# Side-chain swaps in a minibinder against a TerB family protein

The target is a TerB family tellurite resistance protein from Microvirga.

Target sequence: MTRHADGGPEEGDKMVRQKLQYFVGNVTEKKFISASDVKLLQCHVLEGGVFNRHEAEALLALDRSVDADESWAPVYSSLIVNFVVRRTLPSGTVTADDALWLTSALDLAGPTETSINIAYAILDEAQHVDIAVLDFIMRCRQQARLQKLAA

Starting binder sequence: SYERLVRRALRTGDPRLVRELEREARRINRAQRFTGAHLNLVLGFVQELIEEPDDKLEDLFVELFEAYARGDREAFQRILKAAIRHALKR

Folding the sequences together gives this model.
Amino acid sequence: MTRHADGGPEEGDKMVRQKLQYFVGNVTEKKFISASDVKLLQCHVLEGGVFNRHEAEALLALDRSVDADESWAPVYSSLIVNFVVRRTLPSGTVTADDALWLTSALDLAGPTETSINIAYAILDEAQHVDIAVLDFIMRCRQQARLQKLAA
Amino acid sequence: SYERLVRRALRTGDPRLVRELEREARRINRAQRFTGAHLNLVLGFVQELIEEPDDKLEDLFVELFEAYARGDREAFQRILKAAIRHALKR
């Protein structure tokens, strides 16, 4: 486990939560996630990755609300994919509950290229994926096709 | 084997053949206890291939439909991954 503080796992989670809240506040105030911010998130704030839904939801909200350097999308995507595929039980399976939670969150932003790529990476990396992820992919593909035909 | 029905329906767009294919998809979905999302995926590919024909994607869809008909969830997901990867390249 990469999240032990002297007070045990709960204190490690509280430390990360505090760092993440400060990170979120800072990038939200300046309205931009710079390449340096992405490095800070990856190497310091979320060292070891995302461990729970609260942390994942913070990142999902940032992606919806704050403009970012091009290095954001791949790092953010990797953190979300790793969480849902590897950190939830059973490992390698995206359950119905996790699939519904994630696709509902991605739907708030609409079918962005990054959200679609998250879903594709989940399909590729997981051994078993609840159909809600596949349904999200097909809805995004259908919407993109209709936009192409209308043009 | 569903190959002949699938290919004829997709290549001609004949409403009678398309309706027959859709009826088979619904029957398979019930018989193999797939979800409504699986059915929507299958029917969505039918419409996509009628509107934008693609020989490689059609071949993959034939394989997908046969995995669907036999209830092979692992093959269904594997073939679906391949179909999506191909569709993204074009």

All structures and effects on binding described here are computed predictions, not measurements.

1. The first mutant carries K81R in helix 5 of the binder, and predicted binding is essentially unchanged from the starting design, which serves as the parent sequence. K81 rests against the target's L123 and D124 and hydrogen bonds to the D124 backbone. Arginine stays against L123 but bonds to the backbone of L123, A126 and Q127 instead. The arrangements appear equivalent, and K81 stays.

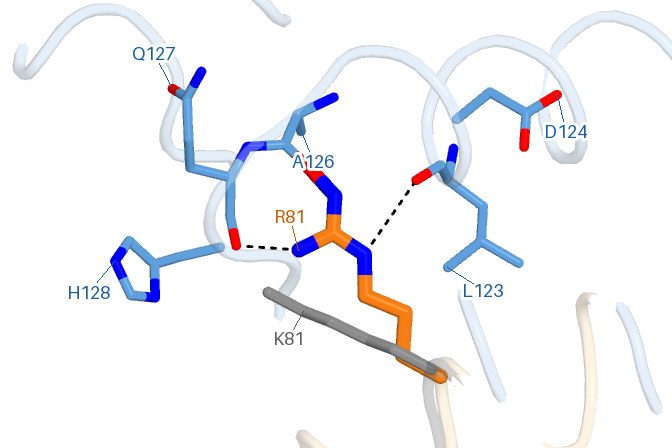
K81R near target L123, D124, A126 and Q127, with the old binder laid onto the new pose, the old side chain gray, the new one orange and target residues blue. These views use one predicted model apiece and draw its polar contacts as dashes; the text counts only contacts that most of the models share.

2. Swapping Q77L in helix 5 makes little difference to the modelled interaction. Glutamine hydrogen bonds to the backbone of target V129, whereas leucine only grazes V129, I131 and L134. Either that bond contributes little or the faint nonpolar contacts make up for it. The parent sequence keeps Q77.

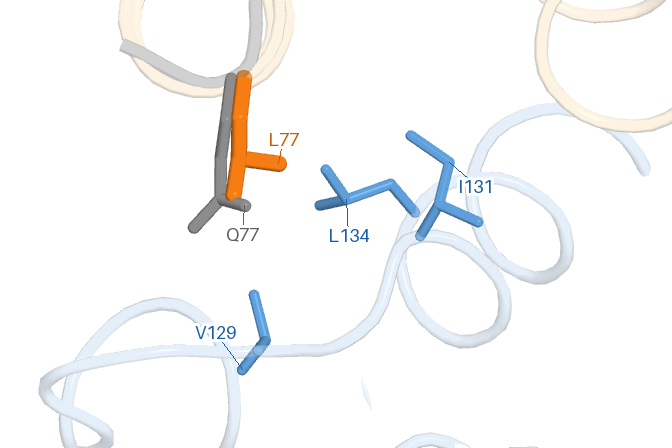
Q77L beside target V129, I131 and L134, with the old binder overlaid on the new pose.

3. With K81A, the binder is about as likely to bind as before, by the model. Alanine still touches target L123 but loses the contact and hydrogen bond with D124. This suggests that the outer part of the lysine adds little here. The swap is not carried forward.

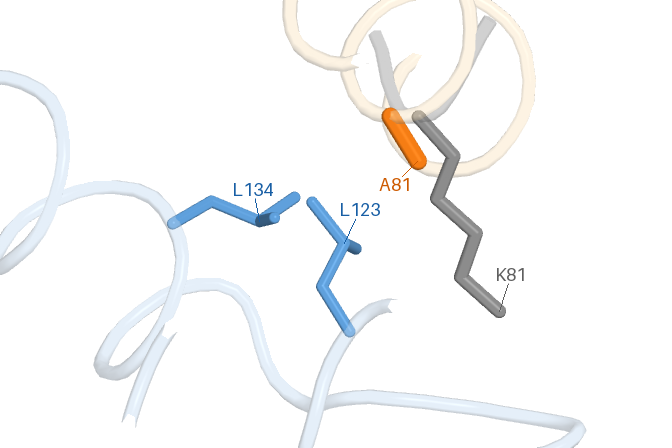
K81A beside target L123 and L134, with the old binder overlaid on the new pose.

4. The swap L41I, in helix 3, greatly improves predicted binding. Leucine lies against target I131, L134 and M138, and isoleucine against I131, D135 and M138. Elsewhere, the binder's E48 gains packing with target R145, Q77 with L134, and I84 with I137. Isoleucine is the same size as leucine but branches closer to the backbone, a shape that may let both binder helices settle more snugly onto the target. This mutant becomes the parent sequence.

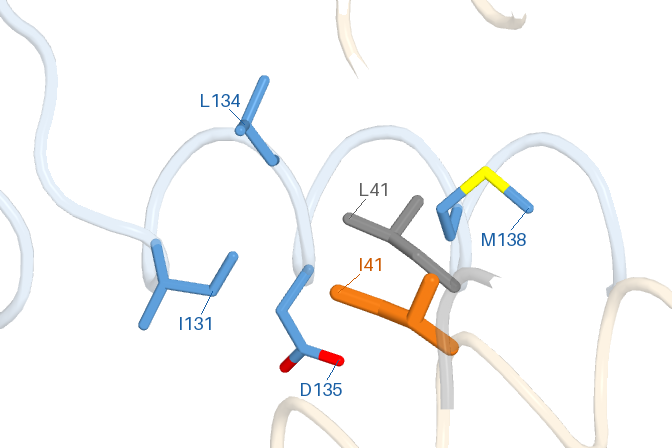
L41I among target I131, L134, D135 and M138.

5. For E51S, in helix 3, the predicted effect is neutral. A salt bridge to target R145 gives way to a hydrogen bond with the same arginine, so a negative charge does not seem essential at this position. E51 is retained.

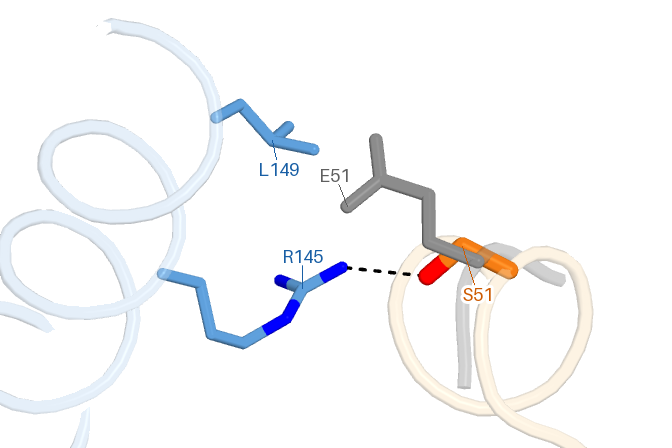
E51S next to target R145 and L149.

6. Combining E48R in helix 3 with Q77V in helix 5 reduces predicted binding. E48 forms salt bridges with target R141 and R145; arginine still leans on R145 but brings like charges together. Valine gives up the hydrogen bond to the target's V129 backbone and only skims V129, I131 and L134. The binder's E52 gains a salt bridge to R145 and its F76 meets I131, evidently without making up the loss. Charge reversal is a plausible cause, but neither swap is tested alone, and both are dropped.

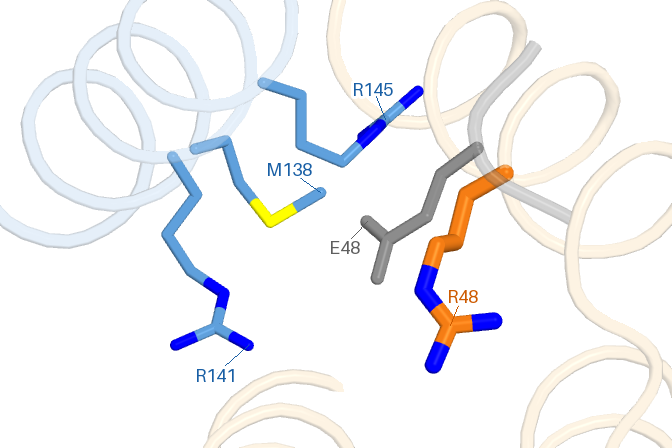
E48R facing target M138, R141 and R145.

7. When I41M is paired with F76Y in helix 5, the modelled interaction gets much weaker. Methionine touches target L134 and M138 but loses isoleucine's hold on I131 and D135, and the binder's Q77 parts from L134. F76 only brushes target I131, and tyrosine finds no lasting contact. The flexible, unbranched methionine is the likelier culprit because it disturbs more of the interface, though this pair cannot establish that. Neither swap is kept.

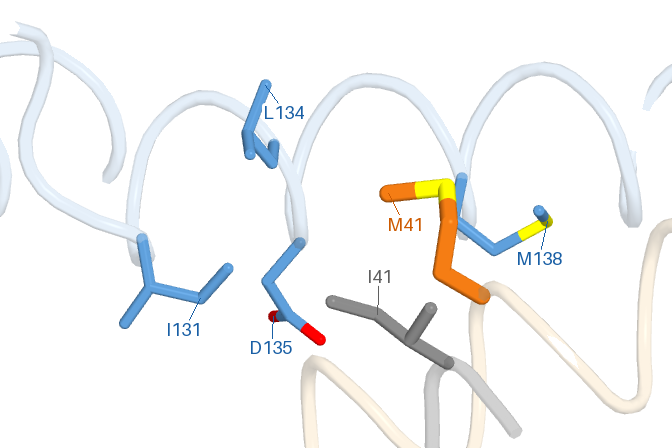
I41M with target I131, L134, D135 and M138.

8. A mutant with both I41A and E48L is far less likely to bind, by the model. Alanine hardly reaches target D135 and M138 and leaves I131 altogether, probably opening a gap. Leucine at 48 lies along target R145 but cannot form glutamate's salt bridges to R141 and R145. Lost packing and lost charge pairing could both contribute, and the parent sequence stands.

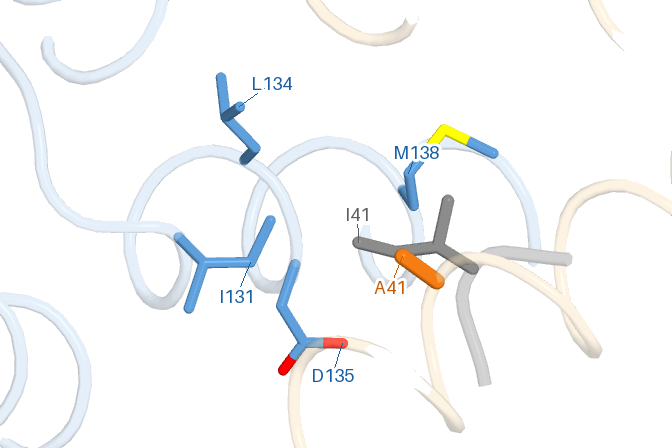
I41A opposite target I131, L134, D135 and M138.

9. Near the end of helix 5, L88R has a positive predicted effect. Like leucine, arginine sits against target Y120, and it adds a salt bridge to D124. Its long stem and charged tip seem well suited to a surface where an aromatic ring neighbours an acidic group. R88 joins I41 in the parent sequence.

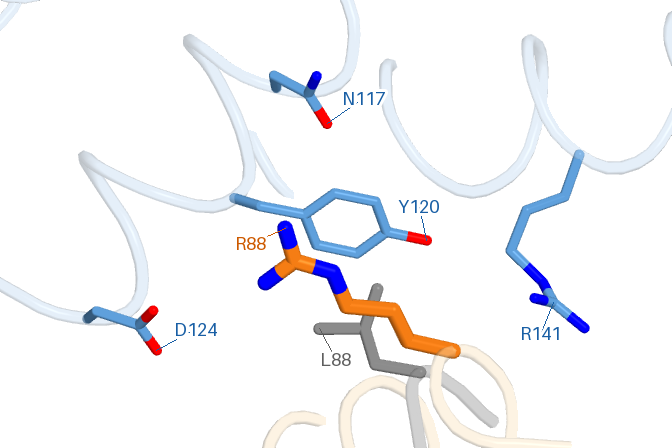
L88R near target N117, Y120, D124 and R141.

10. With I41R, predicted binding is sharply reduced. Isoleucine in the parent sequence contacts target I131, L134, D135 and M138. Arginine keeps I131 and forms a salt bridge with D135, but lets go of L134 and M138, while the binder's A37 loses touch with D135. The new charge pair is apparently a poor exchange for a close nonpolar fit, so I41 remains.

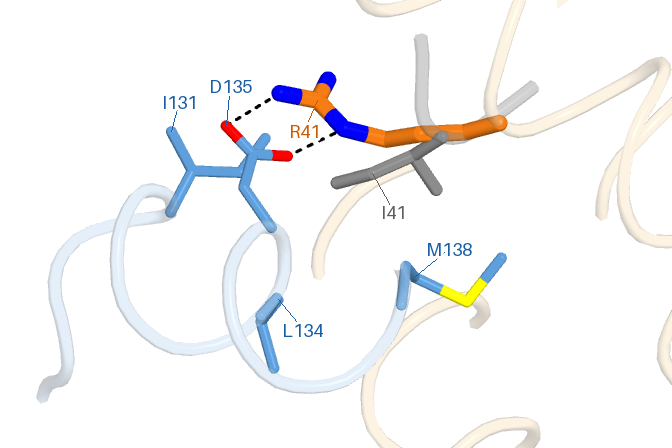
I41R alongside target I131, L134, D135 and M138.

11. The next mutant combines A37N in helix 3 with I84L in helix 5, and the modelled interaction gets stronger. Asparagine keeps alanine's contacts with target I131 and D135, reaches A132 and hydrogen bonds to D135. Leucine at 84 retains the target's Y120, L134, I137 and M138, loses L123, and makes a hydrogen bond from its backbone to Y120. Meanwhile, the binder's R88 trades its D124 salt bridge for a hydrogen bond to target N117. Adding polar bonds while preserving most of the packing may explain the gain, but neither swap can be credited alone. Both enter the parent sequence.

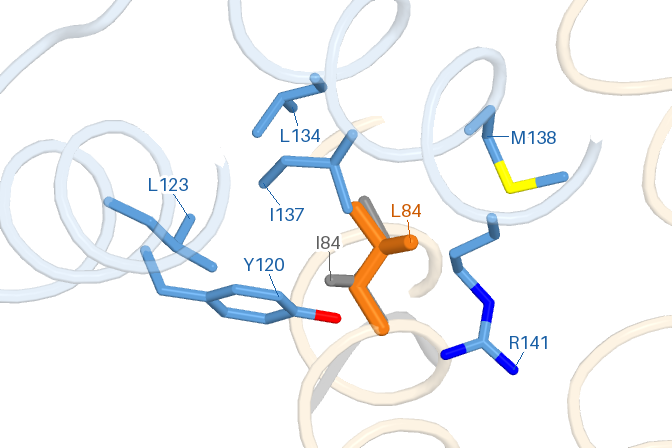
I84L among target Y120, L123, L134, I137 and M138.

12. The predicted effect of K81F is negative. Lysine now touches only target L123, and phenylalanine reaches L134 as well. However, the binder's N37 loses contact with target A132, and its R85 with L123. Since arginine and alanine are tolerated in the starting design, the rigid bulk of the ring may be the problem, nudging other residues out of place. K81 is kept.

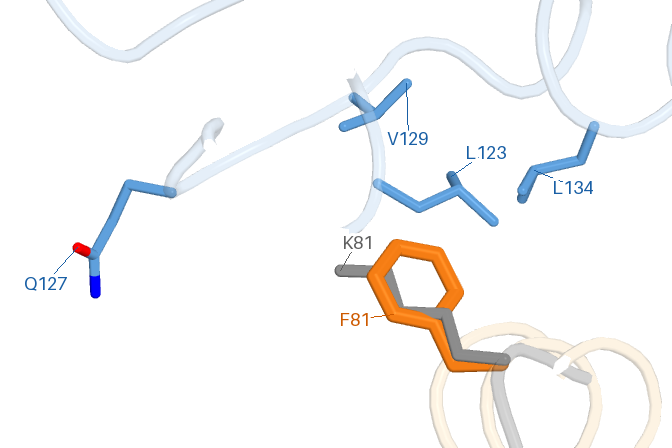
K81F beside target L123, Q127, V129 and L134.

13. Introducing E51F leaves predicted binding about the same. The salt bridge to target R145 is replaced by ring contacts along R145, K148 and L149. The backbone of binder A87 gains a hydrogen bond to target R141, while E48 loses packing with R145, and L84 with M138. Gains and losses appear to cancel, and the parent sequence retains E51.

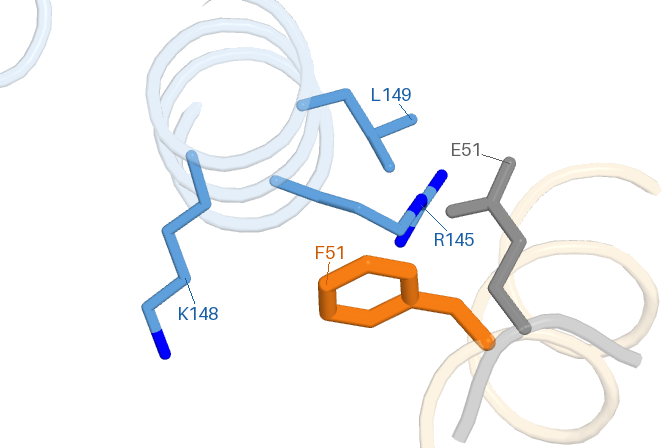
E51F against target R145, K148 and L149.

14. In helix 5, R85K has no clear effect on the modelled interaction. Arginine lies against target L123 and forms a salt bridge with D124, whereas lysine merely grazes Y120. The binder's N37 also loses target A132. The contacts do not explain why these losses cost so little. R85 stays.

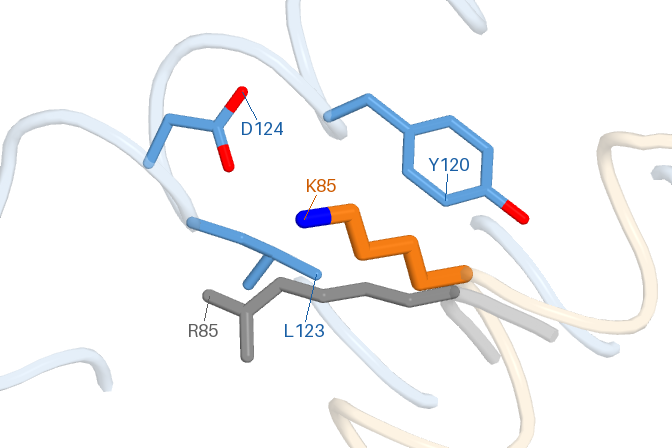
R85K near target Y120, L123 and D124.

15. On its own, F76Y makes the binder neither more nor less likely to bind, by the model. Both rings make only glancing contact with target I131, so the added hydroxyl seems to have little to act on. This points to I41M as the damaging swap in mutant 7, although the parent sequence has changed since then. F76 is retained.

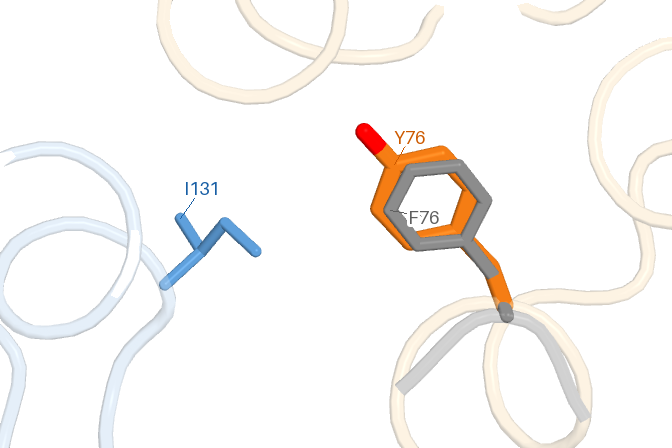
F76Y next to target I131.

16. After the swap F45M in helix 3, predicted binding holds steady. Either side chain rests on target M138, suggesting that this contact does not require an aromatic ring. The binder's F76 gains packing with target I131, while its R85 loses packing with L123. The parent sequence keeps F45.

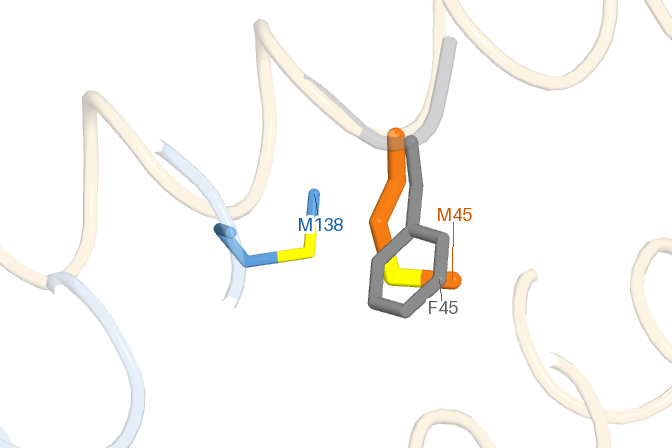
F45M beside target M138.

17. The mutant E52D, in the loop after helix 3, shows no appreciable change in predicted binding. Glutamate forms a salt bridge with target K148, while the shorter aspartate has no consistent partner. That bridge probably adds little, as is common for charge pairs exposed to water. E52 remains.

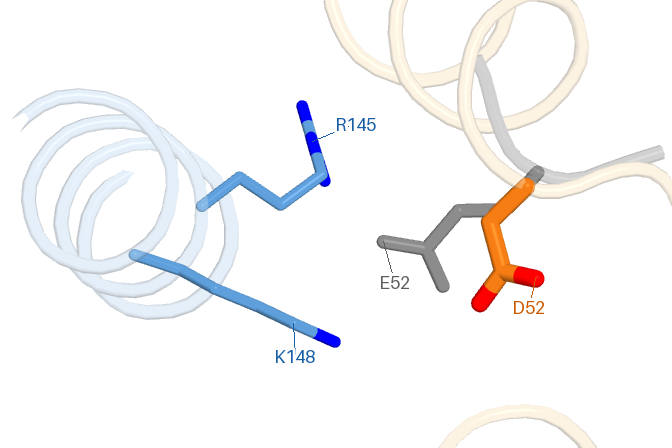
E52D near target R145 and K148.

The best design overall is mutant 11, which carries A37N, L41I, I84L and L88R. Its predicted binding is greatly improved over the start, and its interface is modelled with confidence.

Final binder sequence: SYERLVRRALRTGDPRLVRELEREARRINRAQRFTGNHLNIVLGFVQELIEEPDDKLEDLFVELFEAYARGDREAFQRILKAALRHARKR

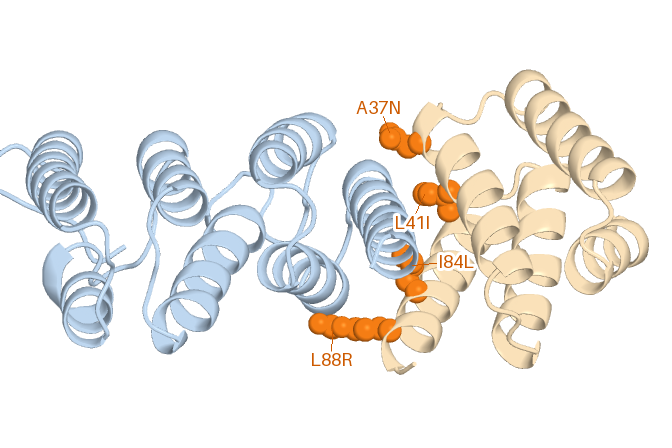
The whole final complex, with the target pale blue, the binder pale orange and the side chains that differ from the start as orange spheres.

The predictions favor a binder whose helices 3 and 5 fit closely over the target's largely nonpolar surface of Y120, L123, I131, L134, I137 and M138. Binder position 41 is the most sensitive one tested. Isoleucine does far better there than leucine or arginine, and the double mutants containing methionine or alanine also fare much worse. Around it, the binder's H38, F45, L80 and L84 cover more of this surface, with methionine an acceptable substitute at 45.

Beside this core, the model favors side chains that combine packing with a polar bond: arginine at 88, against target Y120 and within reach of D124 or N117, and asparagine at 37, facing D135 and tested only together with leucine at 84. Glutamate at 48 complements target R141 and R145, although the evidence for keeping it comes from double mutants. Binder positions 51, 52, 76, 77 and 85 accept the single swaps tried without any predicted gain. The predictions argue against changing the size, shape or charge of I41, against a bulky ring at 81 and, less certainly, against a positive charge at 48.